Side-chain replacements in a nanobody against a phage DNA-binding domain protein

The target, a DNA-binding domain protein from unclassified Caudoviricetes (possibly one domain of it): MFFIIHGAIVYLIETKRDLEMNIGKSISVACAMRTKTRGELAECLGVNKQTVSNWSQGHTSPKPFQMELIAAFFGMKTSEFIALGEDE

The starting binder, a nanobody of 121 residues: QVQLVETGGGSVQAGDSLTLSCAASERISGFDLLGWYRQVPGKEREPVAALLKEEGSSNYADSVEGRFTISRDNAKNTMYLRMSSLKPEDTAVYYCAALEGSSSSRSSFYWGQGTQVTVSS

Structure prediction before any mutation:
Amino acid sequence: MFFIIHGAIVYLIETKRDLEMNIGKSISVACAMRTKTRGELAECLGVNKQTVSNWSQGHTSPKPFQMELIAAFFGMKTSEFIALGEDE
Amino acid sequence: QVQLVETGGGSVQAGDSLTLSCAASERISGFDLLGWYRQVPGKEREPVAALLKEEGSSNYADSVEGRFTISRDNAKNTMYLRMSSLKPEDTAVYYCAALEGSSSSRSSFYWGQGTQVTVSS
């Protein structure tokens, strides 16, 4: 009899949500550090404000290429930008 | 103000190559991001290719990887997009863009006026 492991699926779902919330925090912190608005970020990336709002709220996450553009907008390396959301 | 002027757009057949140029009014070596974006009517402008100063690298959208190459000539204050193996879905207005960045103070994002690329099957 094979056991169905629900815990691994829940763990993967929770890990993805944590990453999305961390990136949302990175955007919020970087906006404050650099005195930039989410609207200015949206203009730079060629996306609408709702897309940036969704990222900031942790509903969705930028694609890797977009992550690099976001970091460049804030004048950071991508690793530095990601780390902003990991700090407490 | 930085001015960006695209040239090199036009109509070509699927499978052809085309090179876009973007001349800048200031030195491009100082920009944190130099890039190409494209827009199809009714859709948002999307990034295609970028040169990133801090990363020291070139990056591409998945849809163009292996077919497009971004480059620059700092002496001419010009960046390029070499497009090969063009497909009808590459039809769009292409914009060059530059992010003049101070990492700590002000950053300004500049757009060119766009150049049409049309790829017929």
């Amino acid at each position: 009899m094979f056991f169905i492991i629900h815990g691994a699926i829940v763990y993967l779902i929770e890990t993805k949500r944590d990453l999305e919330m961390n990136i949302g925090k990175s955007i919020s912190v970087a906006c404050a550090m650099r005195t930039k608005t989410r609207g200015e970020l949206a203009e730079c990336l060629g996306v609408n404000k709702q897309t940036v709002s969704n990222w900031s709220q942790g509903h969705t996450s930028p694609k890797p290429f977009q992550m690099e553009l976001i970091a460049a907008f804030f004048g950071m390396k991508t690793s530095e930008f990601i780390a902003l959301g990991e700090d407490e | 103000q930085v001015q960006l002027v695209e040239t090199g757009g036009g109509s070509v057949q699927a499978g052809d190559s085309l090179t876009l140029s973007c001349a800048a009014s200031e030195r491009i070596s100082g920009f944190d991001l130099l890039g190409w974006y494209r827009q199809v009517p009714g859709k948002e402008r999307e990034p295609v290719a970028a040169l990133l100063k801090e990363e020291g690298s070139s990056n591409y959208a998945d849809s163009v990887e292996g077919r497009f190459t971004i480059s620059r000539d700092n002496a001419k204050n010009t960046m390029y997009l070499r497009m090969s193996s063009l497909k009808p879905e590459d039809t769009a207005v292409y914009y060059c863009a530059a992010l003049e960045g101070s990492s700590s103070s002000r950053s300004s994002f500049y757009w060119g006026q766009g150049t049409q690329v049309t790829v017929s099957s």

The site was largely helical. It included the target's nonpolar C44, L45, F65, L69, A72 and F73, the acidic E40, E43 and E68, and loop residues such as K36, G75, K77 and T78. Numbering runs sequentially along each chain and follows no antibody scheme.

At the start, the binder's framework lay against the target's C44, L45, F65 and L69, and its CDR1 met L69 and A72. CDR2 reached F65, E68 and T78, while CDR3 reached K36, C44 and F73. All structures and binding outcomes here were computed, with no laboratory measurement behind them. Each step was compared with the baseline, meaning the best design up to that point.

1. The takeaway for S103Q, in the binder's CDR3, was that predicted binding held steady. Serine had only grazed the target's R34, whereas the longer glutamine formed a hydrogen bond to the backbone of the target's G75. The new bond brought no evident benefit, perhaps because an exposed amide does about as well bonding to water. The starting design remained the baseline.

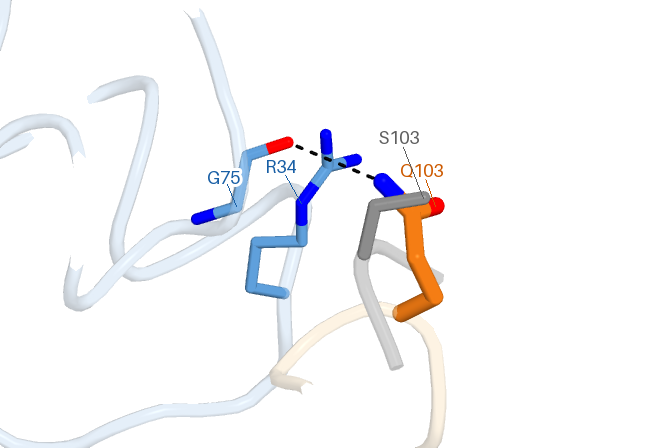
S103Q beside the target's R34 and G75, with the old side chain gray, the new one orange and target residues blue, as in all the close-ups. Only one of the repeated predictions is pictured each time, with dashes for its possible hydrogen bonds; the description keeps to bonds found in a majority of the models.

2. The N59S variant, altered in CDR2, was predicted to bind the target far better. Asparagine had packed against the target's F65 and E68 and hydrogen-bonded to E68. Serine kept that bond and the F65 contact while giving up the packing on E68. Nearby, the binder's E54 gained contact with the target's G75 and K77, and its E55 with K77. The smaller side chain may have let CDR2 settle more closely onto the target. N59S was carried forward.

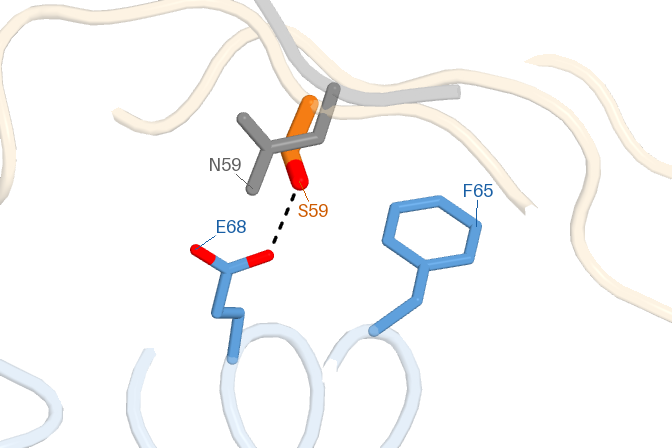
N59S with the target's F65 and E68.

3. The computed affinity of the L99I variant, set against the baseline, came out ahead. In CDR3, leucine had rested on the target's F73, and isoleucine reached both F73 and C44. The two are equally large, but isoleucine branches nearer the backbone, a shape that apparently suited this nonpolar patch. Elsewhere, the binder's P47 gained the target's L45, and its S107 and F109 gained E40. Its E44 lost contacts at the target's V47 and N48, and its A50 left F65. L99I joined N59S in the baseline.

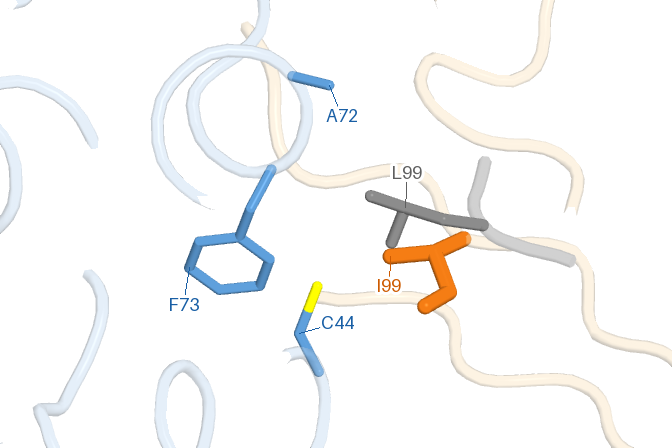
L99I with the target's C44, A72 and F73.

4. G101E, also in CDR3, was marked as a far worse binder in the prediction. Glycine had lain at the edge of contact with the target's R34, K36, F73 and F74. With glutamate, the complex could not be placed reliably, so there were no new contacts to interpret. Although the target's basic residues might seem to invite an acid, glycine may have been needed for its small size or backbone freedom. The baseline kept G101.

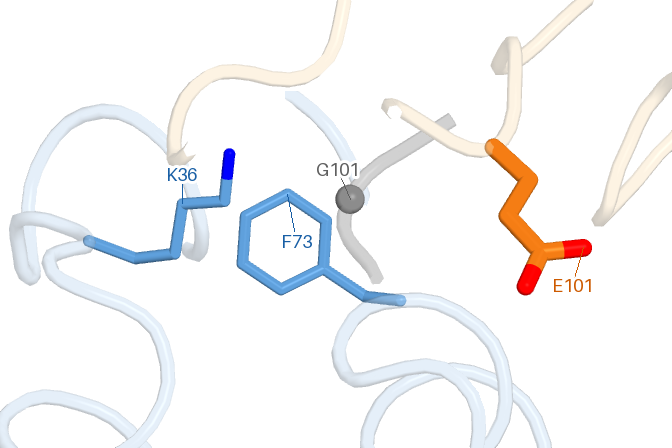
G101E, laid onto the earlier design's pose, with the target's K36 and F73.

5. Upon G101Q, the complex was expected to form less readily. Glutamine packed against the target's R34 and F74, which glycine had merely brushed. However, the binder's I99 lost the target's F73, its F109 lost E40, and its E54 lost G75. Since this neutral side chain also fared poorly, charge alone was unlikely to explain the glutamate result. Added bulk seemed to disturb the neighbours, and the replacement was dropped.

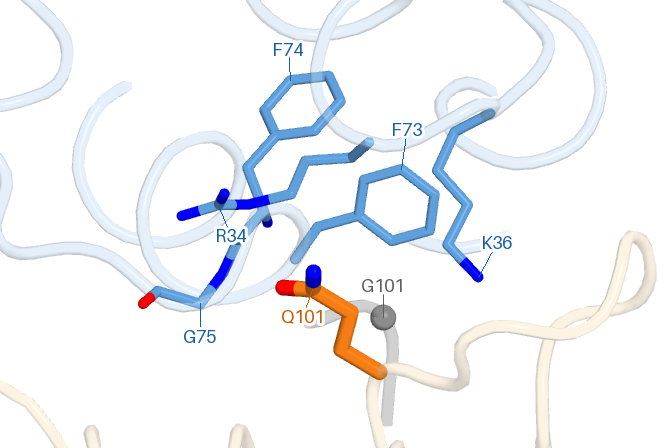
G101Q with the target's R34, K36, F73, F74 and G75.

6. For L33Q, in CDR1, the takeaway was that predicted binding deteriorated sharply. Leucine had packed on the target's L69 and A72, while glutamine made only glancing contact with these and with C44 and F73. The binder also lost the contact of I99 with the target's C44, and the hydrogen bonds from S107 and W111 to the target's E40 and E43. A polar amide was probably a poor partner for this hydrophobic surface. L33 stayed.

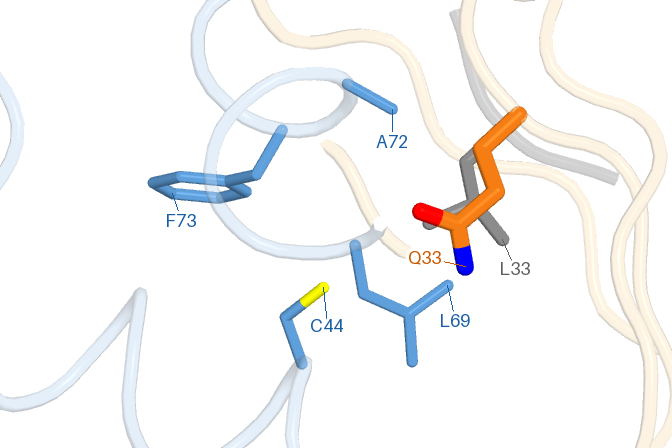
L33Q with the target's C44, L69, A72 and F73.

7. The L33F variant was modelled as binding the target far worse. Phenylalanine preserved leucine's contacts with the target's L69 and A72 and added C44, but the binder's I99 lost its own hold on C44. The rigid ring may have intruded on space that isoleucine had used. Taken with glutamine, this suggested that the position needed leucine's size and shape as well as its nonpolar character. The baseline was unchanged.

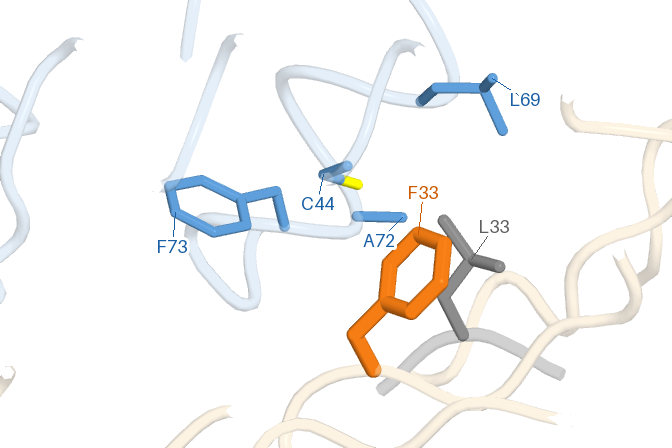
L33F with the target's C44, L69, A72 and F73.

8. Set against the baseline, the predicted affinity of S59R came out behind. Serine had touched the target's F65 and hydrogen-bonded to E68. Arginine packed on both and formed a salt bridge with E68, yet the binder's E54 lost the target's G75, and its S107 lost the bond to E40. Both asparagine and arginine had now trailed serine, suggesting that compactness mattered more here than a complementary charge. S59 was retained.

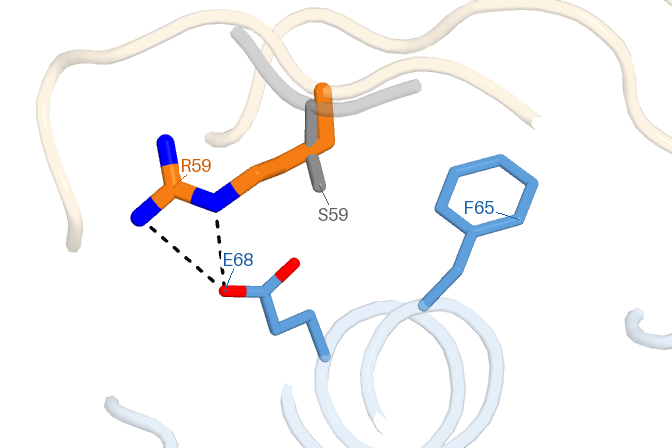
S59R with the target's F65 and E68.

9. G101L was labelled a worse binder by the prediction. Leucine packed against the target's F73, where glycine had made only slight contact, and the binder shifted on the target. Its E44 regained the target's V47 and N48, and its Y37 traded packing on C44 for L45. Its L33, meanwhile, came away from the target's L69 and A72. Making room for one hydrophobic contact apparently cost more valuable ones, and the replacement was set aside.

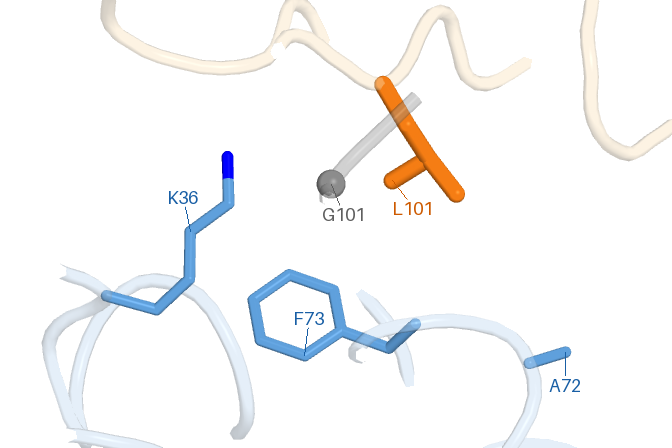
G101L with the target's K36, A72 and F73.

10. With F109M, in CDR3, the modelled complex formed more readily. Phenylalanine had packed on the target's E40, E43, C44 and F73, and methionine kept all but F73. The binder's E100 gained a backbone hydrogen bond to the target's K36, while its E54 left G75 and drew near the like-charged E80. A flexible chain may have fitted this partly polar helix face more comfortably than a ring, though the contacts alone did not settle the reason. F109M entered the baseline.

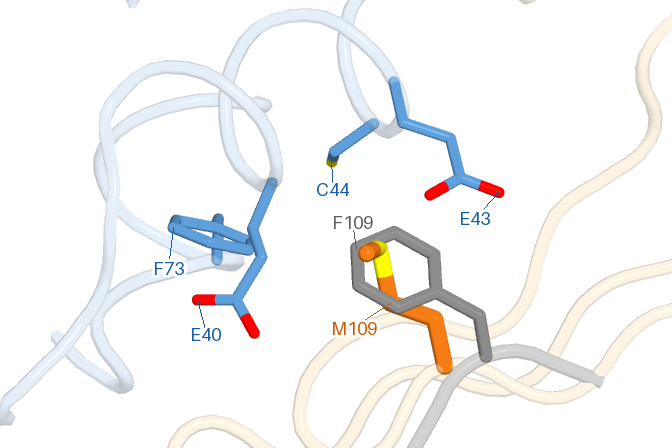
F109M with the target's E40, E43, C44 and F73.

11. The takeaway for R106H was that computed binding stayed about level. This CDR3 arginine had scarcely reached the target's K36, and histidine made no lasting contact. Removing a positive charge near a lysine might have helped in principle, but the position seemed too peripheral for that to matter. The baseline kept R106.

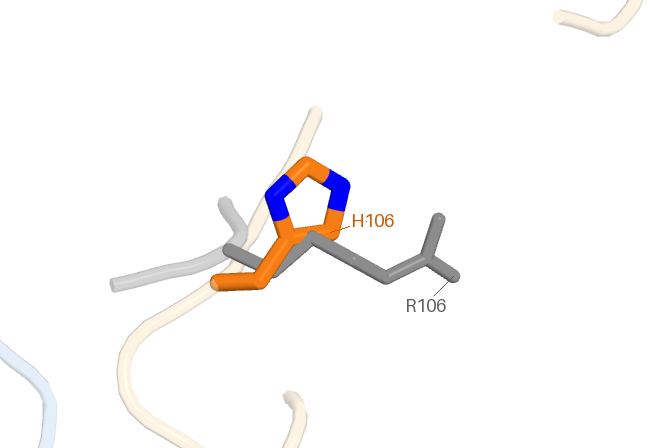
R106H, with no target residue close enough to be drawn.

12. The D32S variant, altered in CDR1, was expected to bind the target about the same. Aspartate had rested against the target's G75, whereas serine hydrogen-bonded to the backbone of A72. The binder's E54 regained the target's G75 and moved away from E80. These small exchanges appeared to balance, and D32S was not adopted.

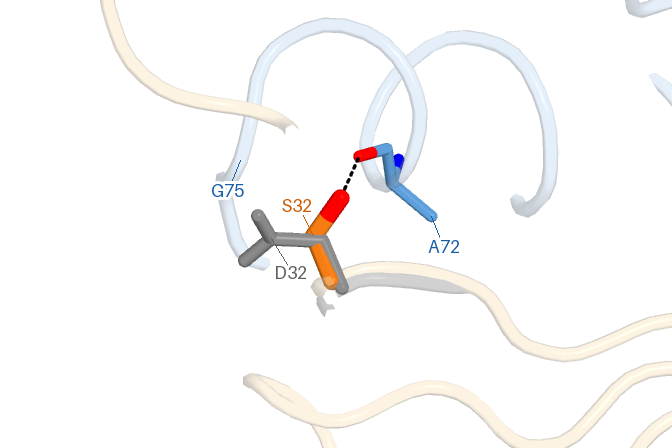
D32S with the target's A72 and G75.

13. The predicted affinity of E54M came out even with the baseline. In CDR2, glutamate had packed on the target's M76 and K77 while sitting close to the acidic E80. Methionine kept the packing and removed the pairing of like charges. Any repulsion had perhaps been weak, or offset by the target's positive K77. E54 remained in place.

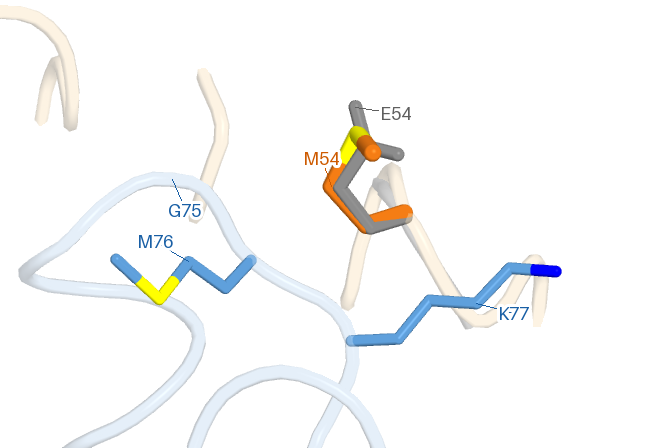
E54M with the target's G75, M76 and K77.

14. S105F, in CDR3, was predicted to be a roughly neutral change. Neither serine nor phenylalanine held a persistent contact with the target. A large hydrophobic side chain generally helps only when it has a surface to bury against, and this one seemingly found none. It was not carried forward.

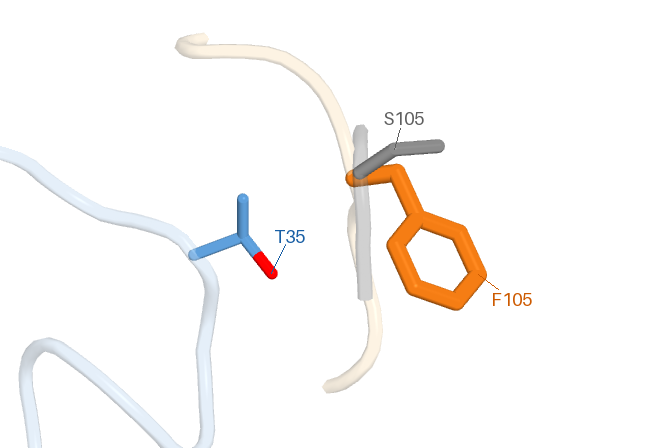
S105F with the target's T35.

15. Upon S107K, the complex was expected to form about as readily. In this baseline, the CDR3 serine only skimmed the target's K36 and E40. Lysine could in principle have paired with E40, but it made no stable contact with the target. Like positions 105 and 106, this one appeared to contribute little, and the baseline stood.

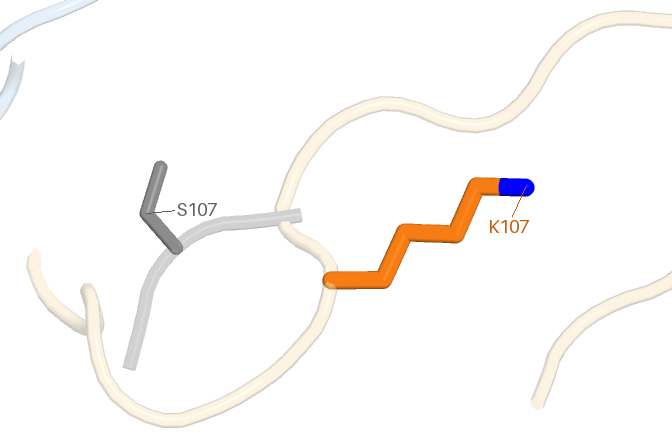
S107K, with the old binder laid onto the new pose and no target residue near enough to be drawn.

16. For E55Y, in CDR2, the takeaway was a large deterioration in predicted binding. Glutamate had packed on the target's K77 and hydrogen-bonded to both the backbone and side chain of T78. Tyrosine kept the backbone bond and packed on T78, but lost the side-chain bond and the K77 contact. The binder's D32, Y37 and E54 also lost packing on the target's G75, C44 and M76, respectively. A carboxylate probably suited this lysine-bearing loop better than a bulky neutral ring. E55 was kept.

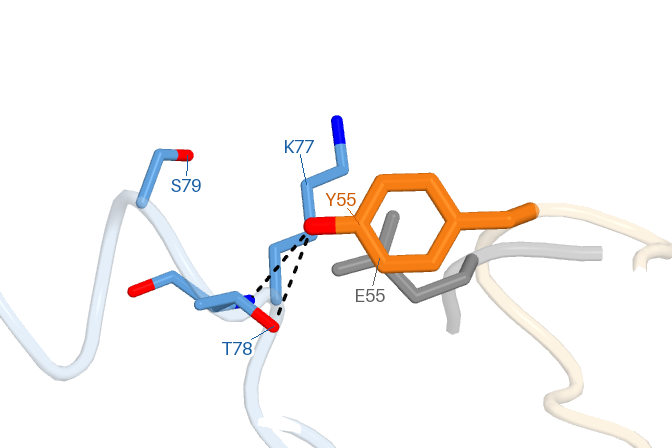
E55Y with the target's K77, T78 and S79.

17. The G101L variant, now built on the baseline containing M109, was predicted to bind the target far worse. Glycine had lain lightly against the target's R34, K36 and the stretch from A72 to G75. With leucine, no dependable binding arrangement emerged, so contacts could not explain the result. It nevertheless agreed with the earlier replacements here, again suggesting a need for glycine's small size or flexibility. G101 stayed.

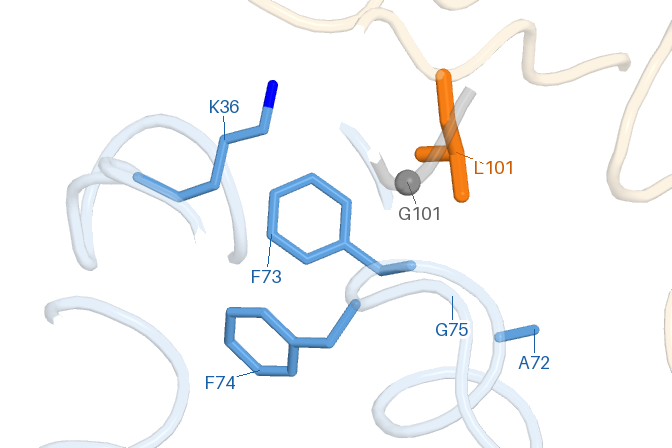
G101L with the target's K36, A72, F73, F74 and G75.

The best design overall carried N59S, L99I and F109M. It was predicted to bind far better than the starting nanobody, and its interface was modelled with confidence.

Its sequence: QVQLVETGGGSVQAGDSLTLSCAASERISGFDLLGWYRQVPGKEREPVAALLKEEGSSSYADSVEGRFTISRDNAKNTMYLRMSSLKPEDTAVYYCAAIEGSSSSRSSMYWGQGTQVTVSS

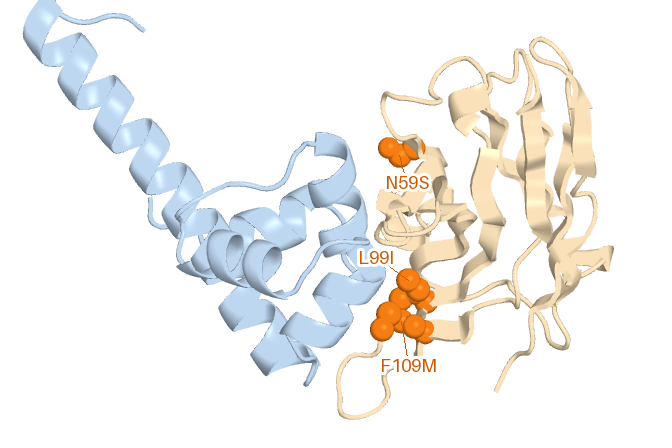
The whole final complex, with the target pale blue, the binder pale orange and the side chains that differ from the start as orange spheres.

For this target, the predictions favored well-fitted aliphatic side chains over the helical surface. The binder did best with leucine at 33 against the target's L69 and A72, isoleucine at 99 against C44 and F73, and methionine at 109 along E40, E43 and C44. Around these, they favored a small serine at binder position 59, bonding to the target's E68, glutamate at 55 for the target's K77 and T78, and glycine at 101. The binder's Y37, R45, P47, L52, A61 and W111 also met the target but were never varied, so their preferences remained untested.

The replacements tried at binder positions 32, 54, 103 and 105 to 107 made little predicted difference. The predictions argued against an acidic, polar or hydrophobic side chain at 101, an amide or aromatic ring at 33, a longer residue at 59 and tyrosine at 55. Above all, they favored side chains that fitted without dislodging their neighbours from the target.